Nanobody recognition of a Clostridium DUF3343 protein

The target was a DUF3343 domain-containing protein from Clostridium, or one domain of it: MDKYYILVFNNTHEAMKAESVCKSEKIKPTMMPTPSYITKSCGISLKVDEIQFKNVKELINNEKFTIKSIYLKDKTSYCEVSI

The starting binder was a nanobody: EVQLVESGGGLVQAGDSLRLSCTASGRIIGIKLMAWFRQAPGKEREFVSVIFWEVGFTDYADSVRGRFSISADSAKNTVYLQMNSLKPEDTAVYYCAVYGQTSGDGDDPGDVEFHWGQGTQVTVSS

Predicted complex (target, then binder):
């Protein structure tokens, strides 16, 4: 599948915390530069595979790490999503 | 094995500048980013600055923004942290970190992860 989710953060500290929390729960996100089409953020983002996103949603809902927004990337298209 | 060698630390006075260097060596494949962290006595290690290798994106902790500048020399596998207008509160051990994959053996396919240096002491006296 070419689909994946991009977690966007307010700052790099929050991105680092989220990566650490995910790894401690056996989730393997990948740090990436925030895509240029997300114009109001020049930070670090986390890439999360579609399969793992359900588990990440549970961590966000139960865990107190902060995100700014979430995008779904599908080939050449993208959209912001709500959880 | 990845080896990260920090240098450039020392004892300086408030208002002085220092330039830290960190050189990555060994079998790192596909460096994604390099970062600086610091740990003051009795405190948790905190983020200082980051640079994304390929795109040149940089960011800073609020406490150092405007005073510190990160740069890289990819030909030398080296990242620098220019620290200006140093304050006593900048006193800490500064750690270099590389987010990348090692060329390795065995059952682990080599996830991208942080690799840490041994640290260099920066002491700022008033």

The site combined helical target residues (T12, M16, K23) with a largely nonpolar patch of strands and loop (M31, M32, P33, G43, I44). The binder's CDR1 and CDR2 met the patch, its framework met T12 and M16, and CDR3 reached M16, K23 and M31. Numbering runs sequentially along each chain, without an antibody scheme. All structures and binding outcomes here were computed, not measured.

The first design was K32I+V50L+F52M. In CDR1, K32 had no stable contact; in CDR2, V50 lay against target I44, and F52 against M32, P33 and I44. The combination was expected to enhance affinity and became the parent sequence. I32 now grazed target T30 and M31, L50 kept I44, and M52 kept M32 and P33. Aliphatic or flexible side chains plausibly suited this nonpolar patch.

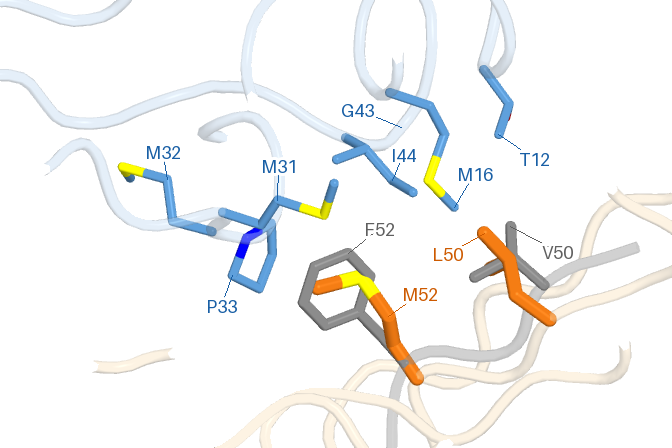
F52M and V50L are shown near target M32, P33 and I44, with old side chains gray, new ones orange and target residues blue. Throughout, dashed lines are the polar contacts of just the one model drawn; some don't hold up in repeat predictions, and the text doesn't count them.

L33I+F57I altered a CDR1 leucine that brushed target M31 and I44, and a CDR2 ring resting on G43 and I44. A large reduction in affinity was expected. No reliable pose emerged, but beta-branched isoleucine may have fitted poorly at either position.

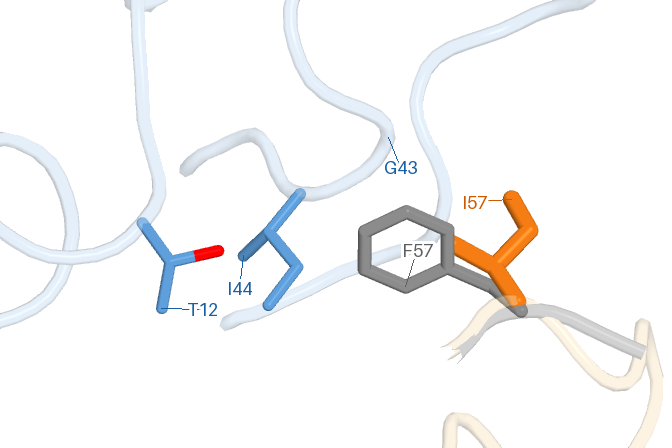
F57I is shown with target T12, G43 and I44.

L33Q+F57L+F114I changed the same two residues and the CDR3 ring lying against target M16 and M31. It was expected to reduce affinity sharply. The binder could not be placed with confidence, perhaps because two aromatic faces were lost and a polar amide was introduced beside nonpolar surface.

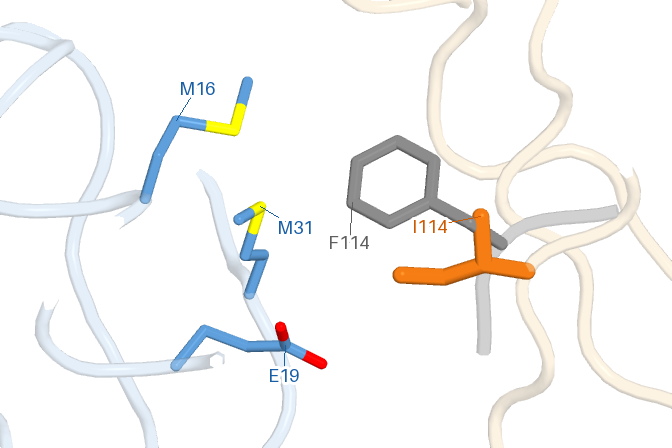
F114I is laid onto the parent pose beside target M16, E19 and M31.

In I32L+L50I, two residues became their isomers: I32, which skimmed target T30 and M31, and L50, which met I44. Expected affinity fell. L32 grazed only target M31, although I50 added M16, and binder Y99 and F114 gained T30 and E19, respectively. These contacts did not explain the decline.

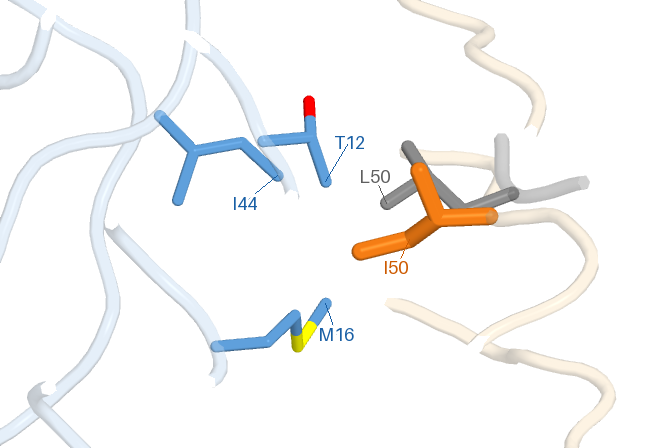
L50I appears with target T12, M16 and I44.

I32F+F114I put a ring where I32 lightly touched target T30 and M31, and removed the one against M16 and M31. The exchange was expected to reduce affinity greatly and gave no dependable pose. A ring at the margin presumably could not replace one covering two methionines.

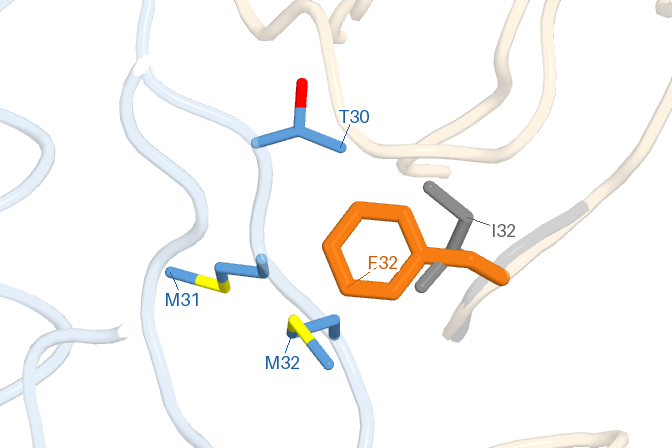
I32F is laid onto the parent pose near target T30, M31 and M32.

G30D+I32V+D111G involved peripheral residues: G30 had no lasting contact, I32 bordered target T30 and M31, and D111 grazed K28. The design was expected to reduce affinity. V32 brushed only target M31, and neither D30 nor G111 held a contact, though F114 gained E19. Thinner contact at the rim, or altered loop flexibility, may have been responsible.

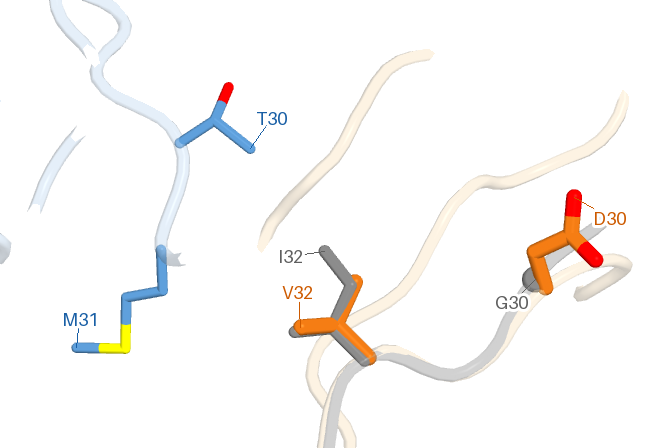
I32V and G30D are shown with target T30 and M31.

I32V+G100P paired that shortening beside target T30 and M31 with proline at a CDR3 glycine lacking stable contacts. Lower affinity was expected. The binder adopted a different pose, with V32 against target P33 and P100 still unengaged. Proline's restricted backbone may have reshaped the loop.

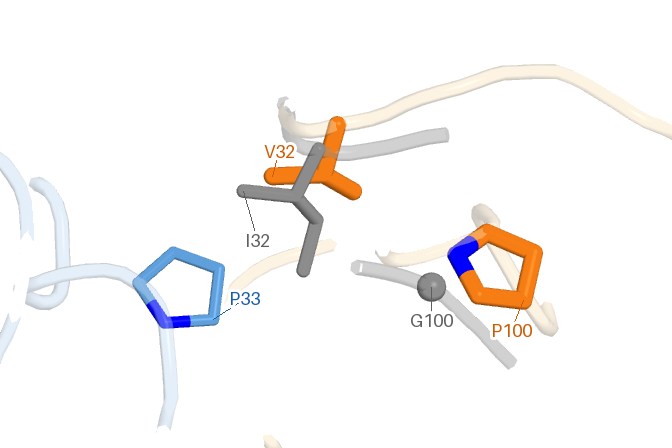
I32V and G100P appear with target P33, the parent laid onto the new pose.

Y99E+D111N replaced a CDR3 tyrosine that lay against target M31 and hydrogen-bonded to its backbone, plus the aspartate skimming K28. Expected affinity dropped steeply, and the pose was uncertain. Glutamate could not donate that hydrogen bond, and its charge may have been unwelcome near target E19.

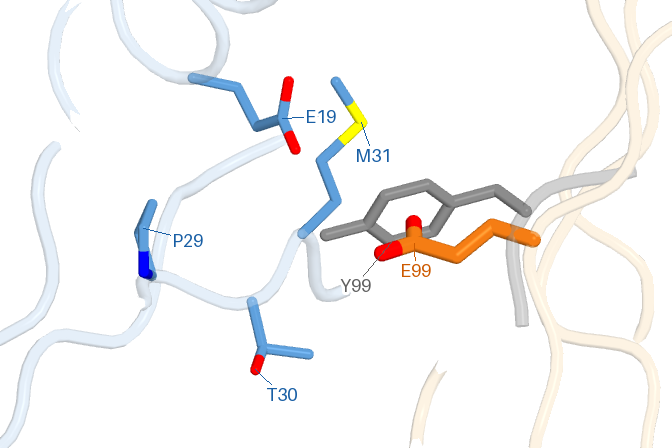
Y99E is laid onto the parent pose near target E19 and M31.

In V112Y+E113D, the old valine touched target T30 and hydrogen-bonded through its backbone to K23, which E113 only grazed. This pair was expected to enhance affinity and was carried into the parent sequence. Y112 kept the backbone bond and leaned on target K28, D113 formed a salt bridge with K23, and binder D59 gained a hydrogen bond to the G43 backbone. The lysines probably favored a ring along their hydrocarbon stems and a well-placed carboxylate at their charged tips.

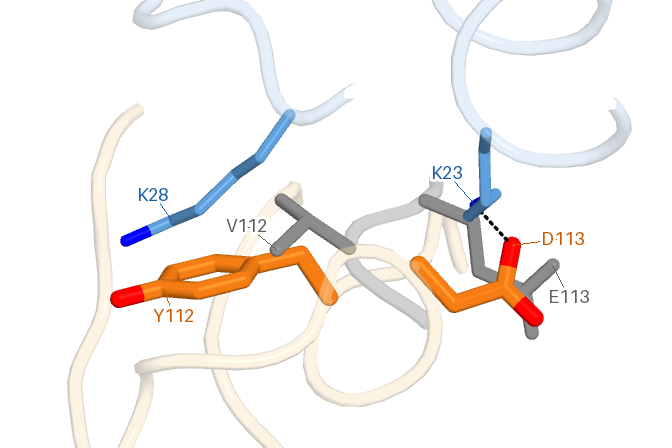
V112Y and E113D appear with target K23 and K28, the earlier binder laid onto the new pose.

L33F+D107L+G110A changed three light contacts: L33 with target M31 and I44, D107 with K28, and G110 with K23. It was expected to reduce affinity substantially. No trustworthy pose resulted; crowding by the ring or loss of an acid near the lysines may have contributed.

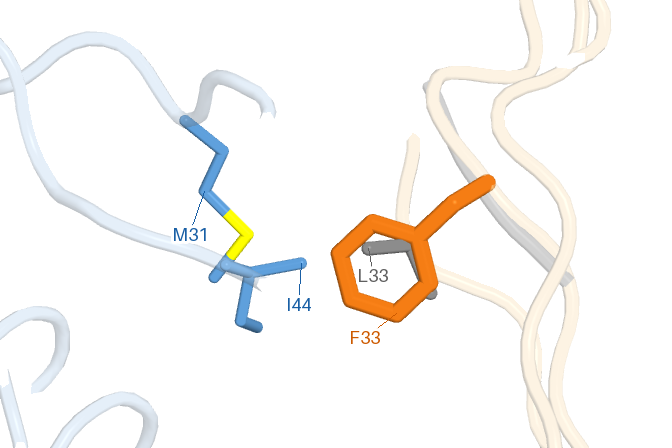
L33F is laid onto the parent pose beside target M31 and I44.

V55A+F114V trimmed the CDR2 valine on target P33 and the ring on M16 and M31. Much weaker affinity was expected, with no settled pose. The smaller side chains probably covered too little nonpolar surface.

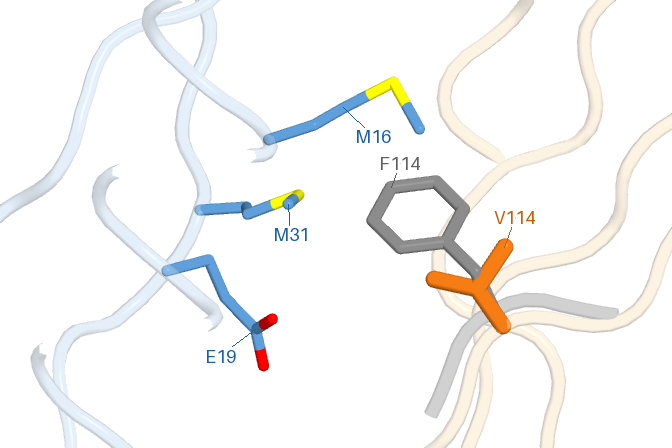
F114V is laid onto the parent pose near target M16, E19 and M31.

L50Y+F114V enlarged the leucine against target I44 while shrinking that same ring on M16 and M31. This too was expected to reduce affinity greatly, and placement was unreliable. The shared F114V was a likely cause, though tyrosine may also have been too bulky.

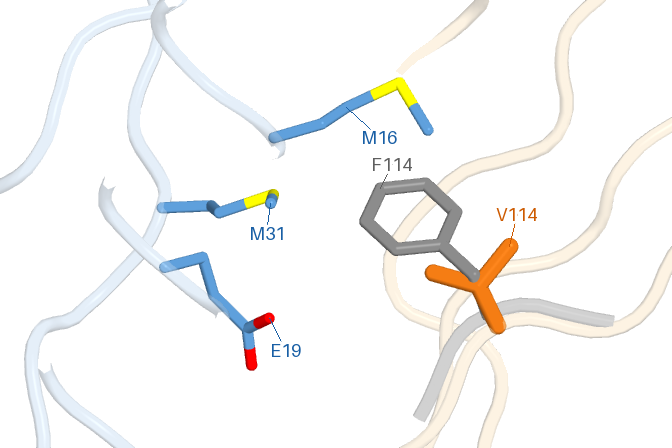
Target M16, E19 and M31 are drawn with F114V, overlaid on the parent pose.

F57E+Y99F+Y112N altered three aromatics. F57 covered target P33, G43 and I44; Y99 touched M31 and E19, now hydrogen-bonding to the latter; and Y112 engaged K23 and K28. Expected affinity fell far below that of the parent sequence. Without a credible pose, the loss of two rings and a hydroxyl was only a possible explanation.

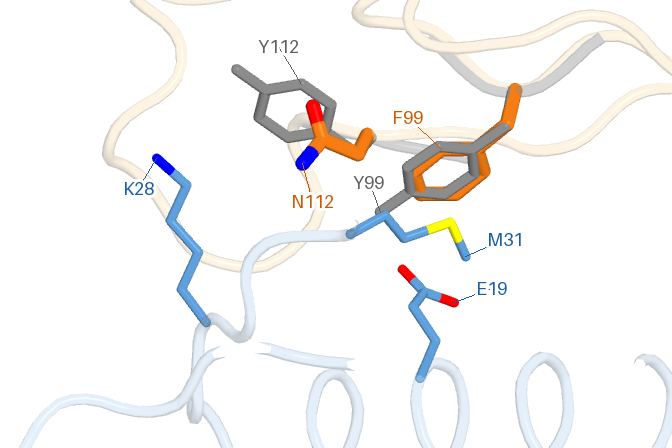
Y99F and Y112N are laid onto the parent pose near target E19, K28 and M31.

L50F+Y99M+P109K replaced the leucine on target I44, the tyrosine on E19 and M31, and a CDR3 proline nestled against K23, K26, I27 and K28. A severe loss of affinity was expected. The pose was unresolved, but a lysine placed among target lysines plausibly met repulsion.

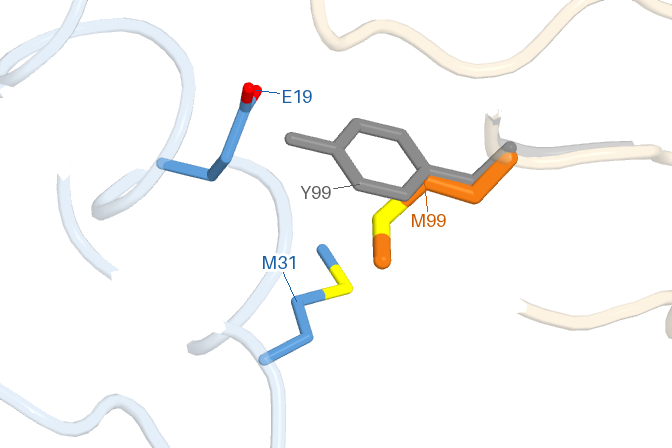
Y99M is laid onto the parent pose beside target E19 and M31.

Y99V+P109D+G110W changed the same tyrosine and proline, along with the glycine brushing target K23. It was expected to reduce affinity markedly and yielded no convincing pose. Any benefit of a complementary charge may have been outweighed by lost packing or tryptophan's bulk.

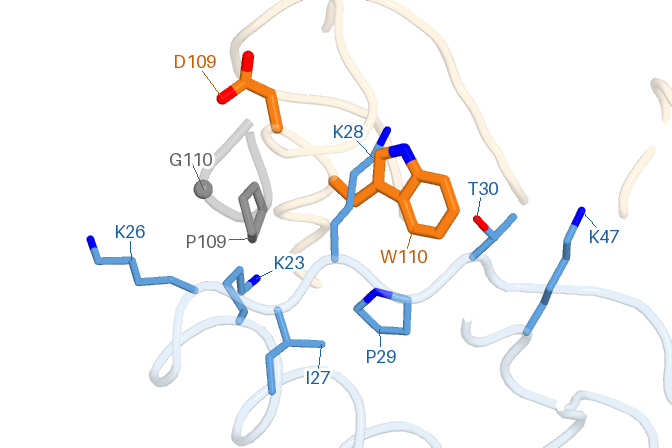
P109D and G110W are laid onto the parent pose near target K23, K26, I27 and K28.

V55T+F114W added polarity at the valine on target P33 and enlarged the ring on M16 and M31. Enhanced affinity was expected, and the design became the parent sequence. W114 retained both methionines while also touching and hydrogen-bonding to target E19; T55 only grazed P33. The indole probably suited this spot by joining a broad face to a hydrogen-bond donor. The pose also shifted: binder F47 gained target M16, F57 traded P33 for C42, M52 lost M32, and D59 moved its hydrogen bond from G43 to T12.

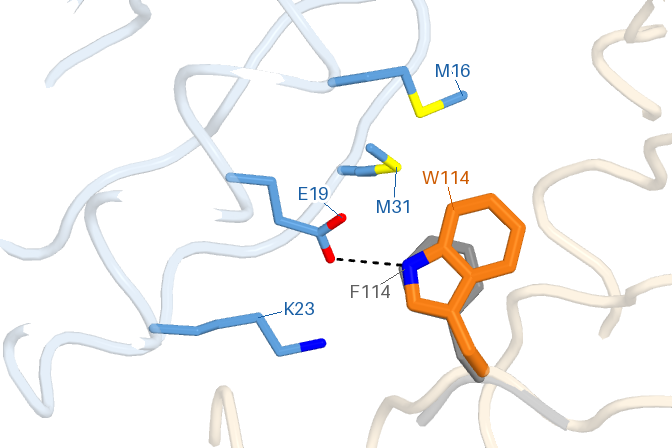
F114W appears with target M16, E19 and M31, the earlier binder laid onto the new pose.

L33Q+P109N substituted amides for the leucine skimming target M31 and I44 and the proline against K28. The pair was expected to reduce affinity strongly. No pose was secure, possibly because polarity suited the patch poorly or CDR3 lost rigidity.

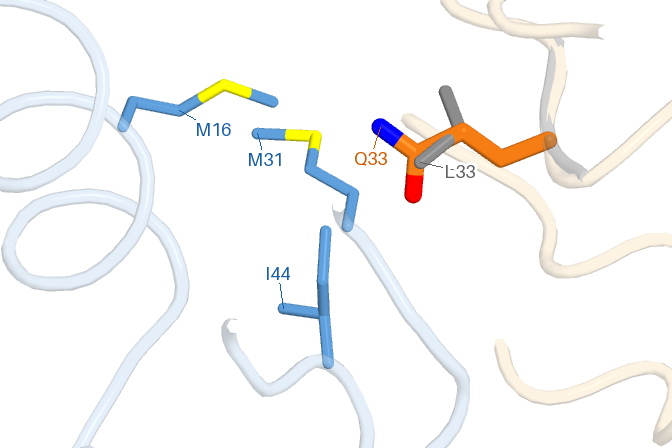
L33Q is laid onto the parent pose near target M16, M31 and I44.

Y99G+D113T removed the tyrosine, once more bonded to the target M31 backbone, and the aspartate, now salt-bridged to K28. Expected affinity was essentially unchanged, and the parent sequence was retained. Both new residues grazed target P33 in a different pose, so the result probably reflected an alternative fit and said little about what the parent pose needed.

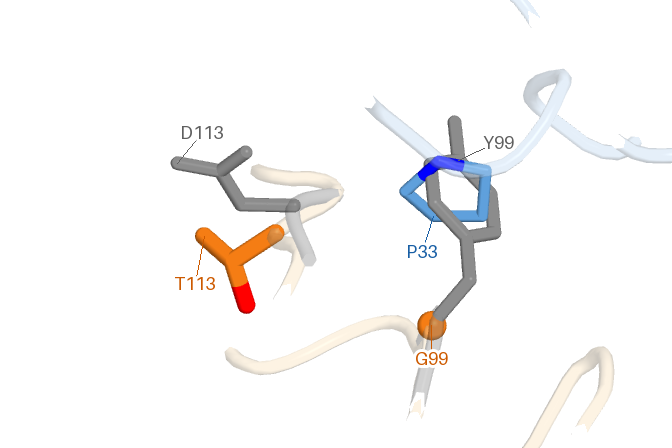
Y99G and D113T appear with target P33, the parent laid onto the new pose.

The best design carried K32I+V50L+F52M+V55T+V112Y+E113D+F114W, together expected to enhance affinity greatly over the start, and its interface was predicted with confidence: EVQLVESGGGLVQAGDSLRLSCTASGRIIGIILMAWFRQAPGKEREFVSLIMWETGFTDYADSVRGRFSISADSAKNTVYLQMNSLKPEDTAVYYCAVYGQTSGDGDDPGDYDWHWGQGTQVTVSS

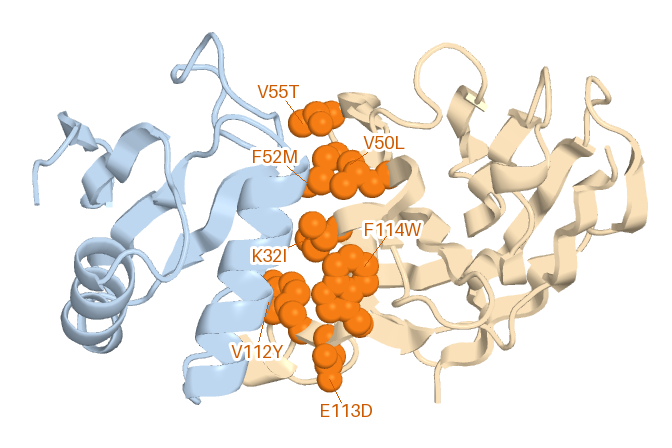
The final complex shows the target in pale blue, the binder in pale orange and mutated side chains as orange spheres.

The predictions favored a large aromatic at binder position 114, with tryptophan spanning target M16 and M31 and bonding to E19. They favored nonpolar side chains around it: framework F37 and F47 on target M16, L50 on T12, M52 on P33 and I44, and F57 on C42 and G43. Binder Y99 and D59 supplied hydrogen bonds to the target M31 backbone and T12, while P109, the Y112 backbone and acidic D113 engaged target K28.

The predictions disfavored designs with smaller aliphatics at binder position 114, rings at 50, or replacements of I32, L33, F57 or P109. Loss of Y99 was tolerated only in a different pose. Because every design combined mutations, these preferences for individual positions remained inferences.